The target is a cupin from Halorubrum distributum.

Target sequence: MDVIRIDEISEENRGEYSIKRLFTEQLEHDVENVGFYRTLIPEGNKVAKHHHENLDEVLYFLTDGIVETDEEIIEFNTGDSMVLKKGDNHEIRAENGEVRLIAVKLPNHKEDKTMASS

Starting minibinder sequence: GKITIEIDDEAMAEFDTIDERVEAAPFPIELAILAAKNSKNFPPGETELTVTIKLDGHTLPLNFDLDNPDFLEDAKKPLRAFLRAVEADEAASH

Backbone model:
Amino acid sequence: MDVIRIDEISEENRGEYSIKRLFTEQLEHDVENVGFYRTLIPEGNKVAKHHHENLDEVLYFLTDGIVETDEEIIEFNTGDSMVLKKGDNHEIRAENGEVRLIAVKLPNHKEDKTMASS
Amino acid sequence: GKITIEIDDEAMAEFDTIDERVEAAPFPIELAILAAKNSKNFPPGETELTVTIKLDGHTLPLNFDLDNPDFLEDAKKPLRAFLRAVEADEAASH
């Protein structure tokens, strides 16, 4: 898994606009379609720890948020991203207000979700 | 190469105006480029990519020359027209 901090990515000025190149990742799955979803987590709630077996996933934070992996707890700010690959356990928590993010599934396999064992 | 992007209505609704939606468009297009390079249908060294956007029952094919440094900016005009057409059809659906 990889964390992408928006503040660490250079602005590229194109005259009337600027851009940031967010992704240089290698994906693990053959991707012919992509799904874009909004996730909303009310304050005090969470998306319980899970992983995906047959897709890569990108989380793009529209708010601040917290993700717990098997290894660490990671704080996210608006504009930060996370790349999750096969088997990467993650739990998303709304500890300090509602969390909103864009979840991108690569490929768009609906219902590919494996809950982490207790 | 070819790739399809399926956008959920609620993901699009995070942006209030067509102008905001167009300015957010680089994000899904960059991910489509990454996904296309990971597709078995995208030969090494190819610089042409068709991204098909599906939203709310509407379809927009965008043809990119990845060697054109302004291809993302050039996509904004057809994308704006597409989003206006989707909005108009939604309003007409009773």

All structures and binding outcomes described here are computed predictions, not measurements.

Step 1 is A35M, and the variant is predicted to bind far less avidly than the parent sequence, here the starting design. Binder Ala35, in helix 2, rests against target Val31. With methionine there, the binder has no reliable placement on the target. The likely reason is that a methyl group fits where a long side chain cannot. Alanine stays.

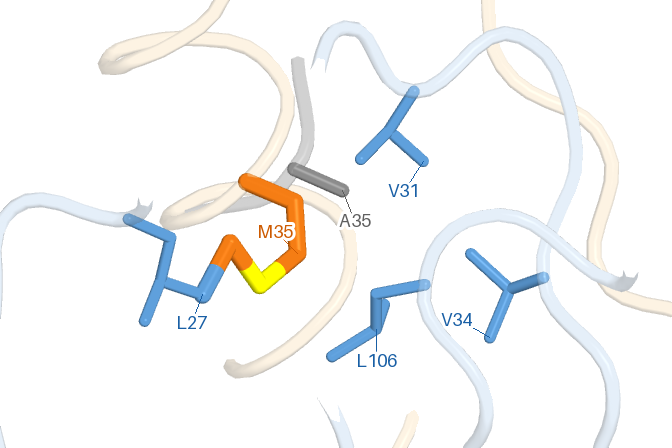
A35M beside target Leu27, Val31, Val34 and Leu106, with the old side chain gray, the new one orange and target residues blue. The close-ups each come from a single predicted structure, whose polar contacts are dashed; only those that persist from model to model count as bonds in the text.

Step 2 combines I7V, L31D and E73A, which are expected to weaken binding greatly. In the parent sequence, binder Ile7 touches target Phe36, binder Glu73 touches target Tyr17, and binder Leu31 lies against target Phe23, Val58 and Val104. The variant cannot be placed with confidence and is dropped. Burying aspartate in that hydrophobic patch is a plausible cause, though it is not tested alone.

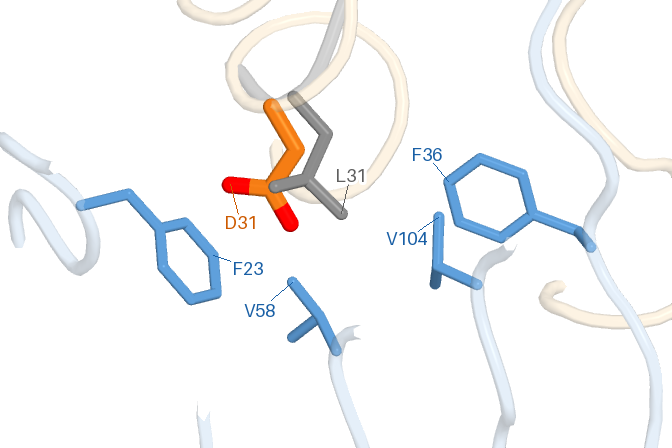
L31D laid onto the parent pose, among target Phe23, Phe36, Val58 and Val104.

In step 3, with A36K and E73D in place, the binder is predicted to bind better. Binder Ala36 has no lasting contact, whereas lysine reaches from helix 2 to hydrogen-bond with the backbone of target Val31. In helix 3, the shorter Asp73 gives up target Tyr17. The pose shifts, bringing binder Leu31 and Leu34 onto target Ile19. The new hydrogen bond may help, but the two effects cannot be separated. Both substitutions enter the parent sequence.

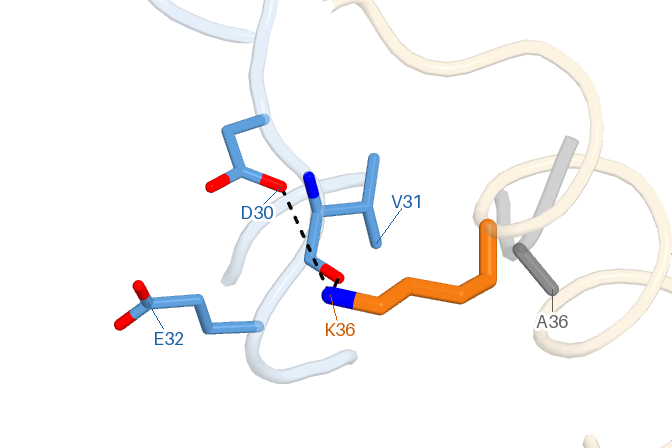
A36K beside target Asp30, Val31 and Glu32.

Step 4 makes I3M, A11V and P28L, giving a variant predicted to bind much less avidly. Beforehand, binder Ile3 meets target Val34, binder Ala11 meets target Tyr37 and Arg38, and binder Pro28 meets target Phe36. Afterwards, no convincing complex forms. Branched valine may crowd the target strand beside helix 1, although any of the three could be responsible. None is kept.

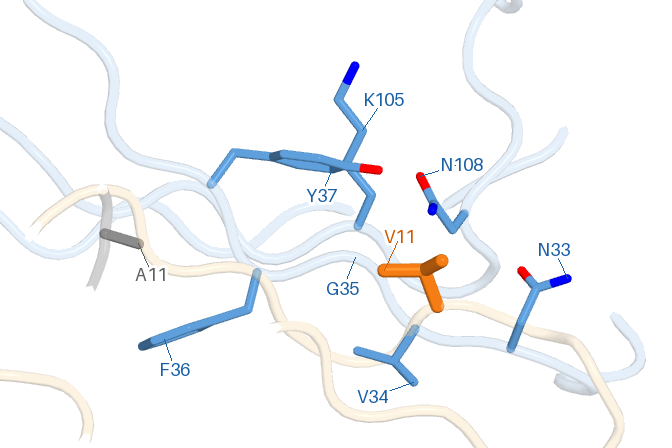
A11V laid onto the parent pose, near target Gly35, Phe36 and Tyr37.

Step 5 pairs E6R with E10L and is expected to weaken binding sharply. Binder Glu6, in strand 1, pairs its backbone with target Val34 and Phe36, hydrogen-bonds to target Asn108 and forms a salt bridge with target Lys110. Binder Glu10 bridges to target Arg38. The variant has no dependable pose, perhaps because it removes both acids and brings a positive charge toward basic residues. It is discarded.

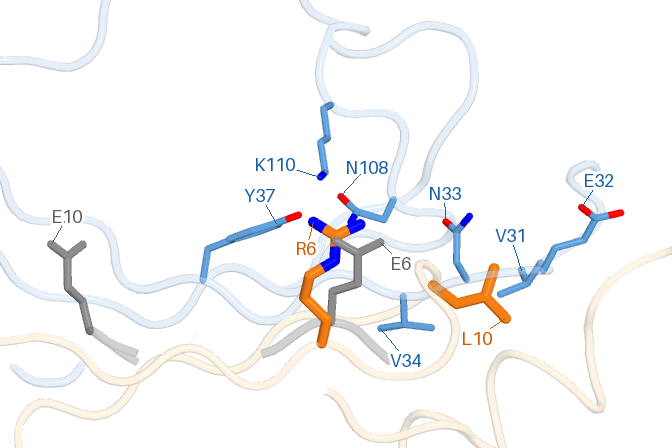
E6R and E10L laid onto the parent pose, with target Val34, Tyr37, Asn108 and Lys110.

In step 6, with K76R in place, predicted binding improves. Neither lysine nor arginine at this helix 3 position makes steady contact with the target. Elsewhere, binder Phe27 regains a contact with target Tyr60, and binder Asp8 loses a hydrogen bond to the backbone of target Arg38. The contacts do not readily explain the gain. Arg76 is carried forward.

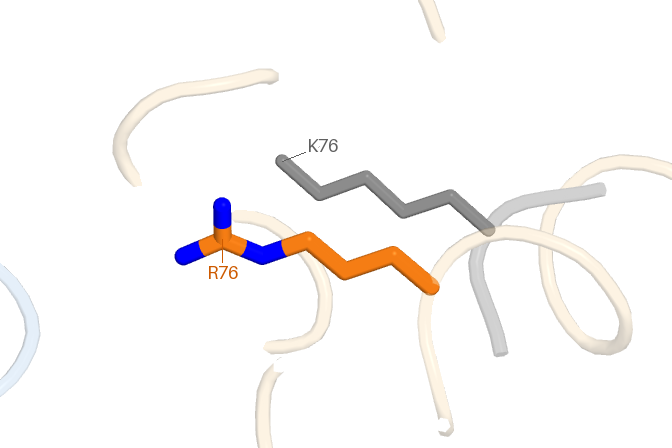
K76R, with no target residue close enough to be drawn.

Step 7 introduces S39G and K40P, and the variant is predicted to bind less avidly. In the loop after helix 2, binder Ser39 leans on target Val31, while glycine only grazes the target. Binder Lys40 makes a backbone hydrogen bond with target His29; proline, which has no amide hydrogen, simply lies against His29 and Asp30. Binder Asn41 also loses its hydrogen bond to target Asp30. The loop seems less well anchored, and the pair is dropped.

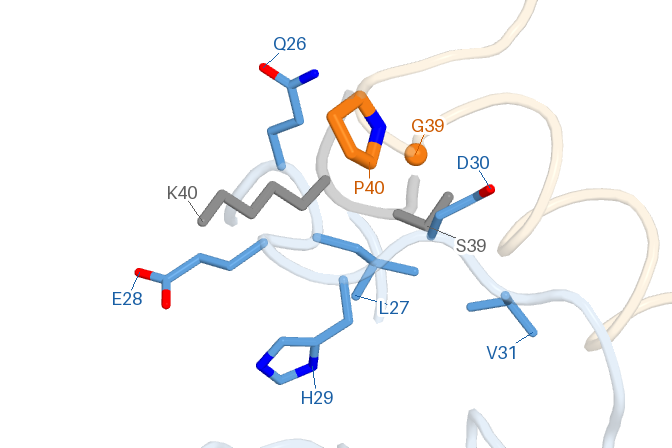
K40P and S39G beside the target stretch from Gln26 to Val31.

Step 8, E14K with K36A, is expected to weaken binding greatly. Binder Glu14, in helix 1, forms salt bridges with target Arg38 and Arg100, so lysine there would probably be repelled. K36A also removes the side chain that bonds to the backbone of target Val31. No trustworthy pose remains, and the parent sequence stands.

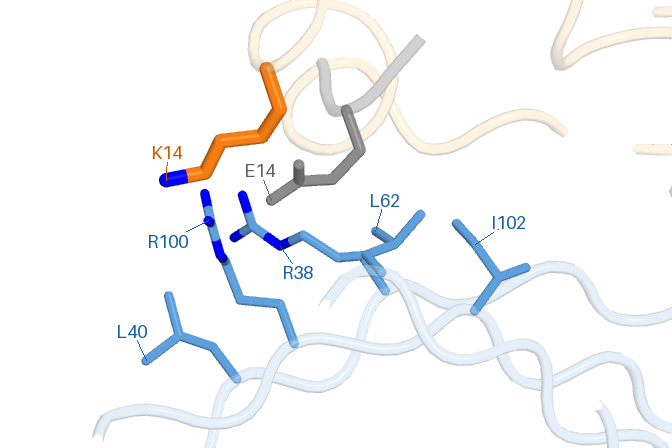
E14K near target Arg38, Leu62, Arg100 and Ile102.

In step 9, with P26L, P28A and S93N in place, the binder is predicted to bind better. Binder positions 26 and 93 have no steady target contact before or after, and Ala28 touches target Phe36 as proline does. Binder Ala35 and Lys36 now settle against target Val31. Removing prolines may let helix 2 adjust, but that is an inference, and no substitution is isolated. All three are kept.

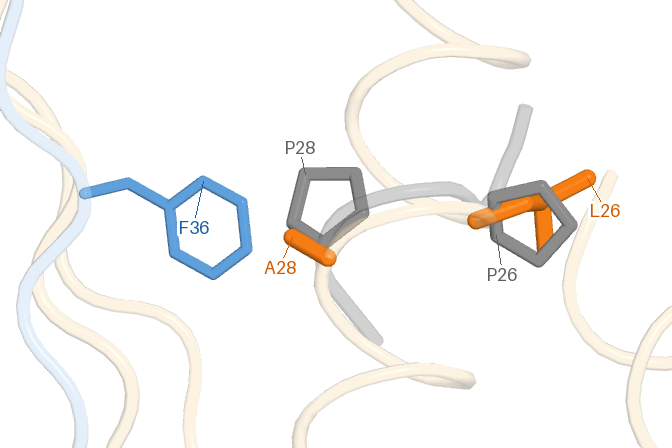
P28A and P26L with target Phe36.

Step 10 brings I5M and A32P, and the variant is predicted to bind less avidly. Binder Ile5 contacts target Phe36, whereas methionine contacts target Val34. Binder position 32 touches that same valine as either alanine or proline. Proline may distort helix 2, which would fit binder Glu30 and Leu34 both losing target Ile19. Neither substitution is kept.

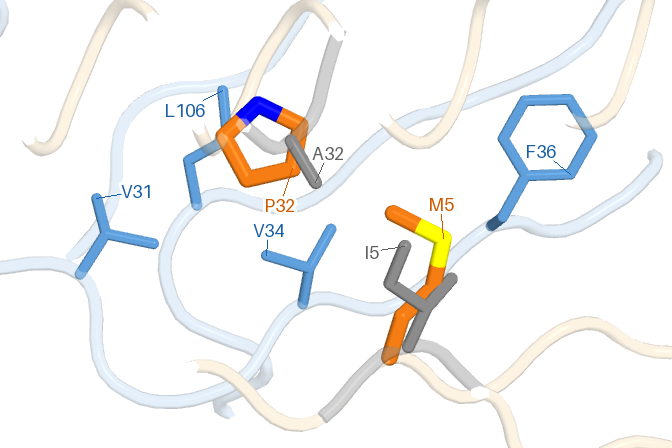
I5M and A32P near target Val31, Val34, Phe36 and Leu106.

Step 11, L31F with A32N, is expected to weaken binding severely. Binder Leu31 sits among target Phe23, Phe36 and Val104, and binder Ala32 faces target Val34. The variant finds no reliable position. A rigid ring may overfill the leucine's space, and a polar amide may suit the valine surface poorly. Both are rejected.

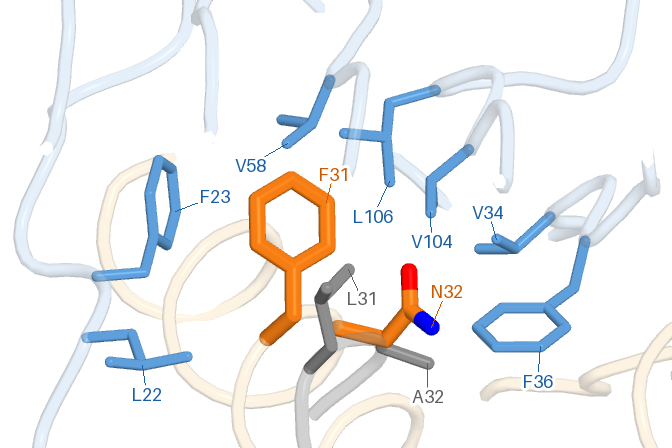
L31F and A32N among target Phe23, Val34, Phe36 and Val104.

In step 12, with E14D in place, predicted binding is about the same. Like glutamate, binder Asp14 touches target Leu62 and forms salt bridges with target Arg38 and Arg100. Charge therefore appears to matter more here than exact reach, perhaps because arginines are long and flexible. The parent sequence retains Glu14.

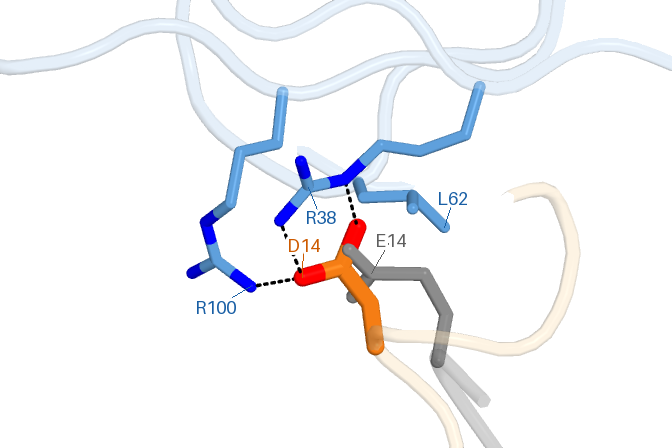
E14D with target Arg38, Leu62 and Arg100.

Step 13 makes E6N and I7L, and the variant is predicted to bind about as well as the parent sequence. Binder Asn6 preserves the backbone pairing but trades the links to target Asn108 and Lys110 for a hydrogen bond to target Asn33. Binder Leu7, like isoleucine, lies on target Phe36. The salt bridge thus seems dispensable while the strands stay paired. Neither substitution is adopted.

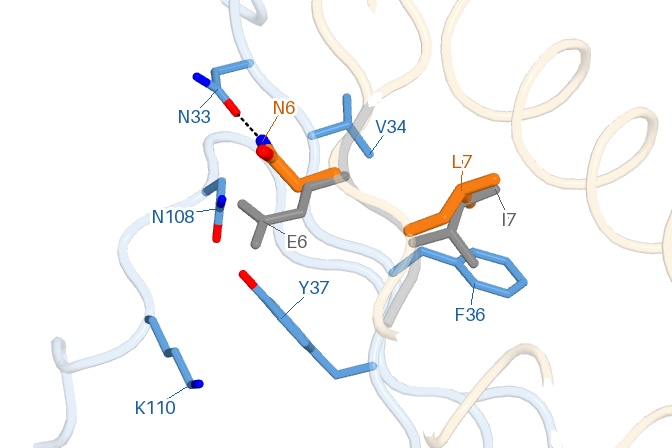
E6N and I7L near target Asn33, Phe36, Asn108 and Lys110.

Step 14 combines I3T, E10F and E14N, which are expected to weaken binding. Binder position 3 only brushes the target either way. Binder Phe10 loses the glutamate's contact with target Arg38, and binder Asn14 hydrogen-bonds to that arginine but cannot form salt bridges with it or target Arg100. Lost charge complementarity is the likeliest explanation, and the variant is set aside.

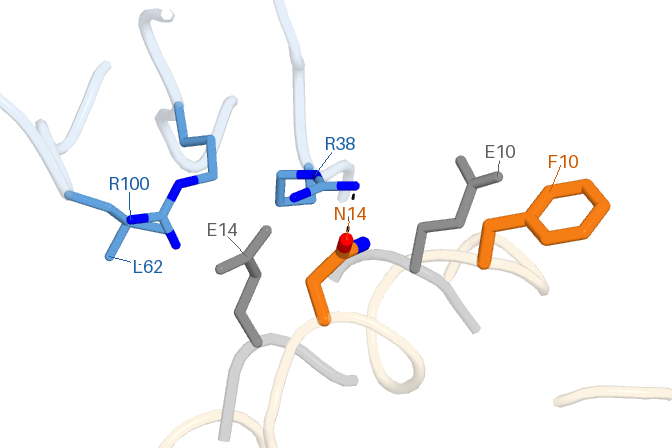
E14N and E10F with target Arg38, Leu62 and Arg100.

In step 15, with E10H, A11F and A35L in place, the binder is predicted to bind far worse. In the parent sequence, binder Glu10 touches target Arg38, binder Ala11 touches target Tyr37 and Arg38, and binder Ala35 nestles among target Phe23, Val31 and Leu106. The variant has no credible pose and is dropped. As in steps 1 and 4, enlarging a closely packed alanine may hold the surfaces apart.

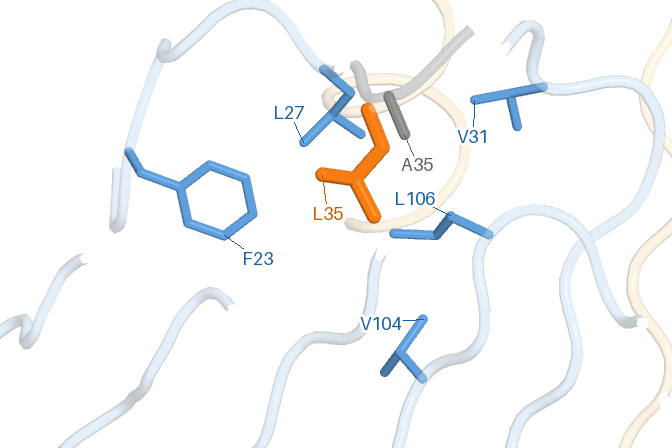
A35L among target Phe23, Leu27, Val31, Val104 and Leu106.

Step 16 makes E6D and E10D, giving a variant predicted to bind about as avidly as the parent sequence. Binder Asp6 keeps the backbone pairing and the hydrogen bond to target Asn108 but loses the salt bridge to target Lys110. Binder Asp10 stays against target Arg38 and adds a salt bridge to it. Shorter acids seem tolerated, but the glutamates stay.

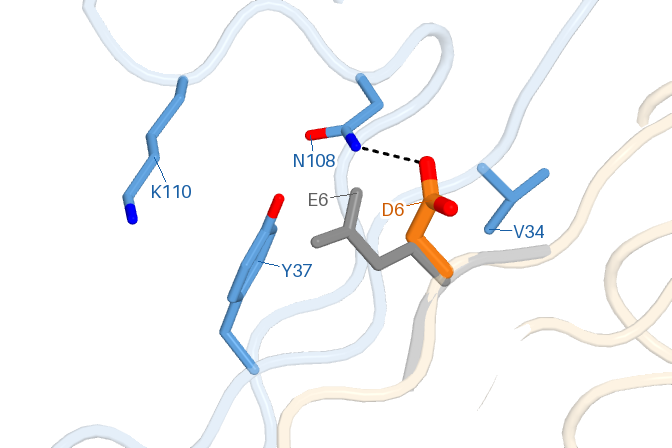
E6D near target Val34, Tyr37, Asn108 and Lys110.

Step 17, I3V with K40P, is expected to improve binding. Binder Val3, like isoleucine, only skims the target. Binder Lys40, which by now makes a backbone hydrogen bond with target Leu27, gives way to a proline lying along the target loop from Leu27 to Asp30. Elsewhere, binder Phe15 gains target Leu62. Proline may stiffen the binder loop in a fitting shape. The loss in step 7 could then reflect S39G, although the parent sequences also differ. Both substitutions are kept.

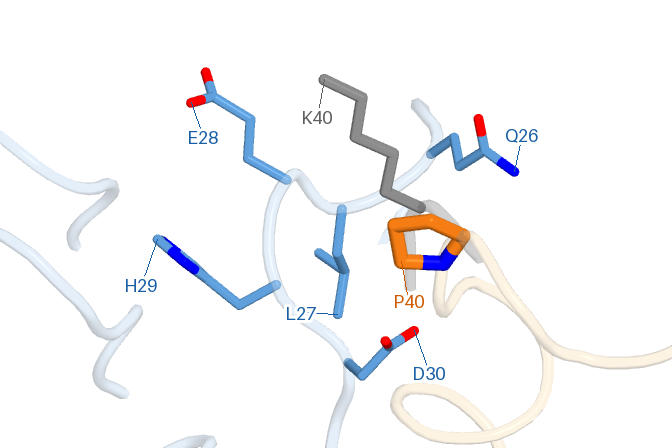
K40P beside target Gln26, Leu27, Glu28, His29 and Asp30.

In step 18, with E6D alone in place, predicted binding is essentially unchanged. Binder Asp6 still pairs with the backbone of target Val34 and Phe36 and bonds to target Asn108, losing only the salt bridge to target Lys110. This again suggests that the bridge contributes little. Glu6 is retained.

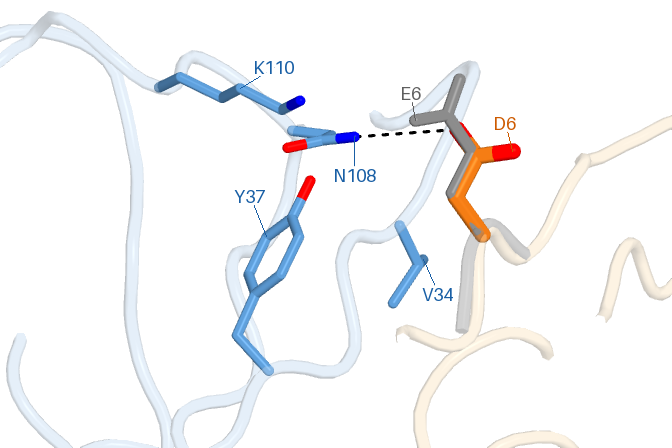
E6D with target Val34, Tyr37, Asn108 and Lys110.

The best design is the one from step 17, carrying I3V, P26L, P28A, A36K, K40P, E73D, K76R and S93N. It is predicted to bind far better than the starting design, with a confidently modelled interface.

Final sequence: GKVTIEIDDEAMAEFDTIDERVEAALFAIELAILAKKNSPNFPPGETELTVTIKLDGHTLPLNFDLDNPDFLDDARKPLRAFLRAVEADEAANH

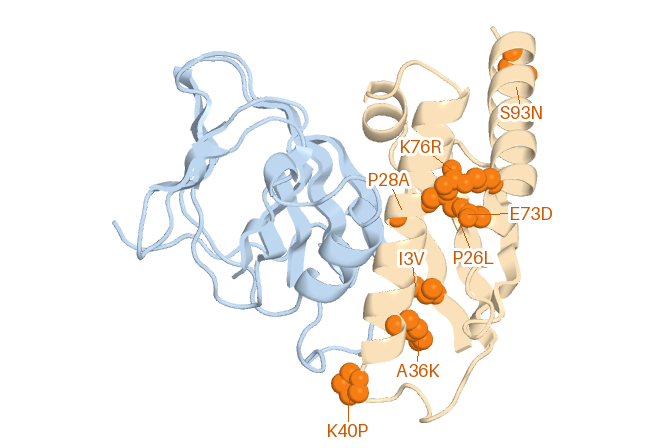
The whole final complex, with the target pale blue, the binder pale orange and side chains that differ from the start as orange spheres.

The predictions favor a binder whose first strand pairs with the target, using the backbone of binder positions 4, 6 and 8 against target Glu32, Val34 and Phe36. Binder position 6 accepts glutamate, aspartate or asparagine, and position 7 accepts isoleucine or leucine against target Phe36. In helix 1, they favor acids at positions 10 and 14, facing the basic patch of target Arg38 and Arg100, and a small alanine at position 11.

In helix 2, the favored design covers hydrophobic surface: binder Phe27 on target Phe36 and Tyr60, binder Leu31 on target Val58 and Val104, binder Leu34 on target Ile19 and Phe23, and binder Ala35 on target Val31. Binder Lys36 and Ser39 hydrogen-bond to that valine's backbone, while binder Asn38, Pro40 and Asn41 hold the adjoining target loop.

The predictions argue most directly against bulk at binder position 35. On the weaker evidence of combined substitutions, they also disfavor bulk at position 11, charge or an aromatic ring at 31, proline or asparagine at 32, glycine at 39, positive charge at 6 or 14, and removal of the acids that face the target's arginines.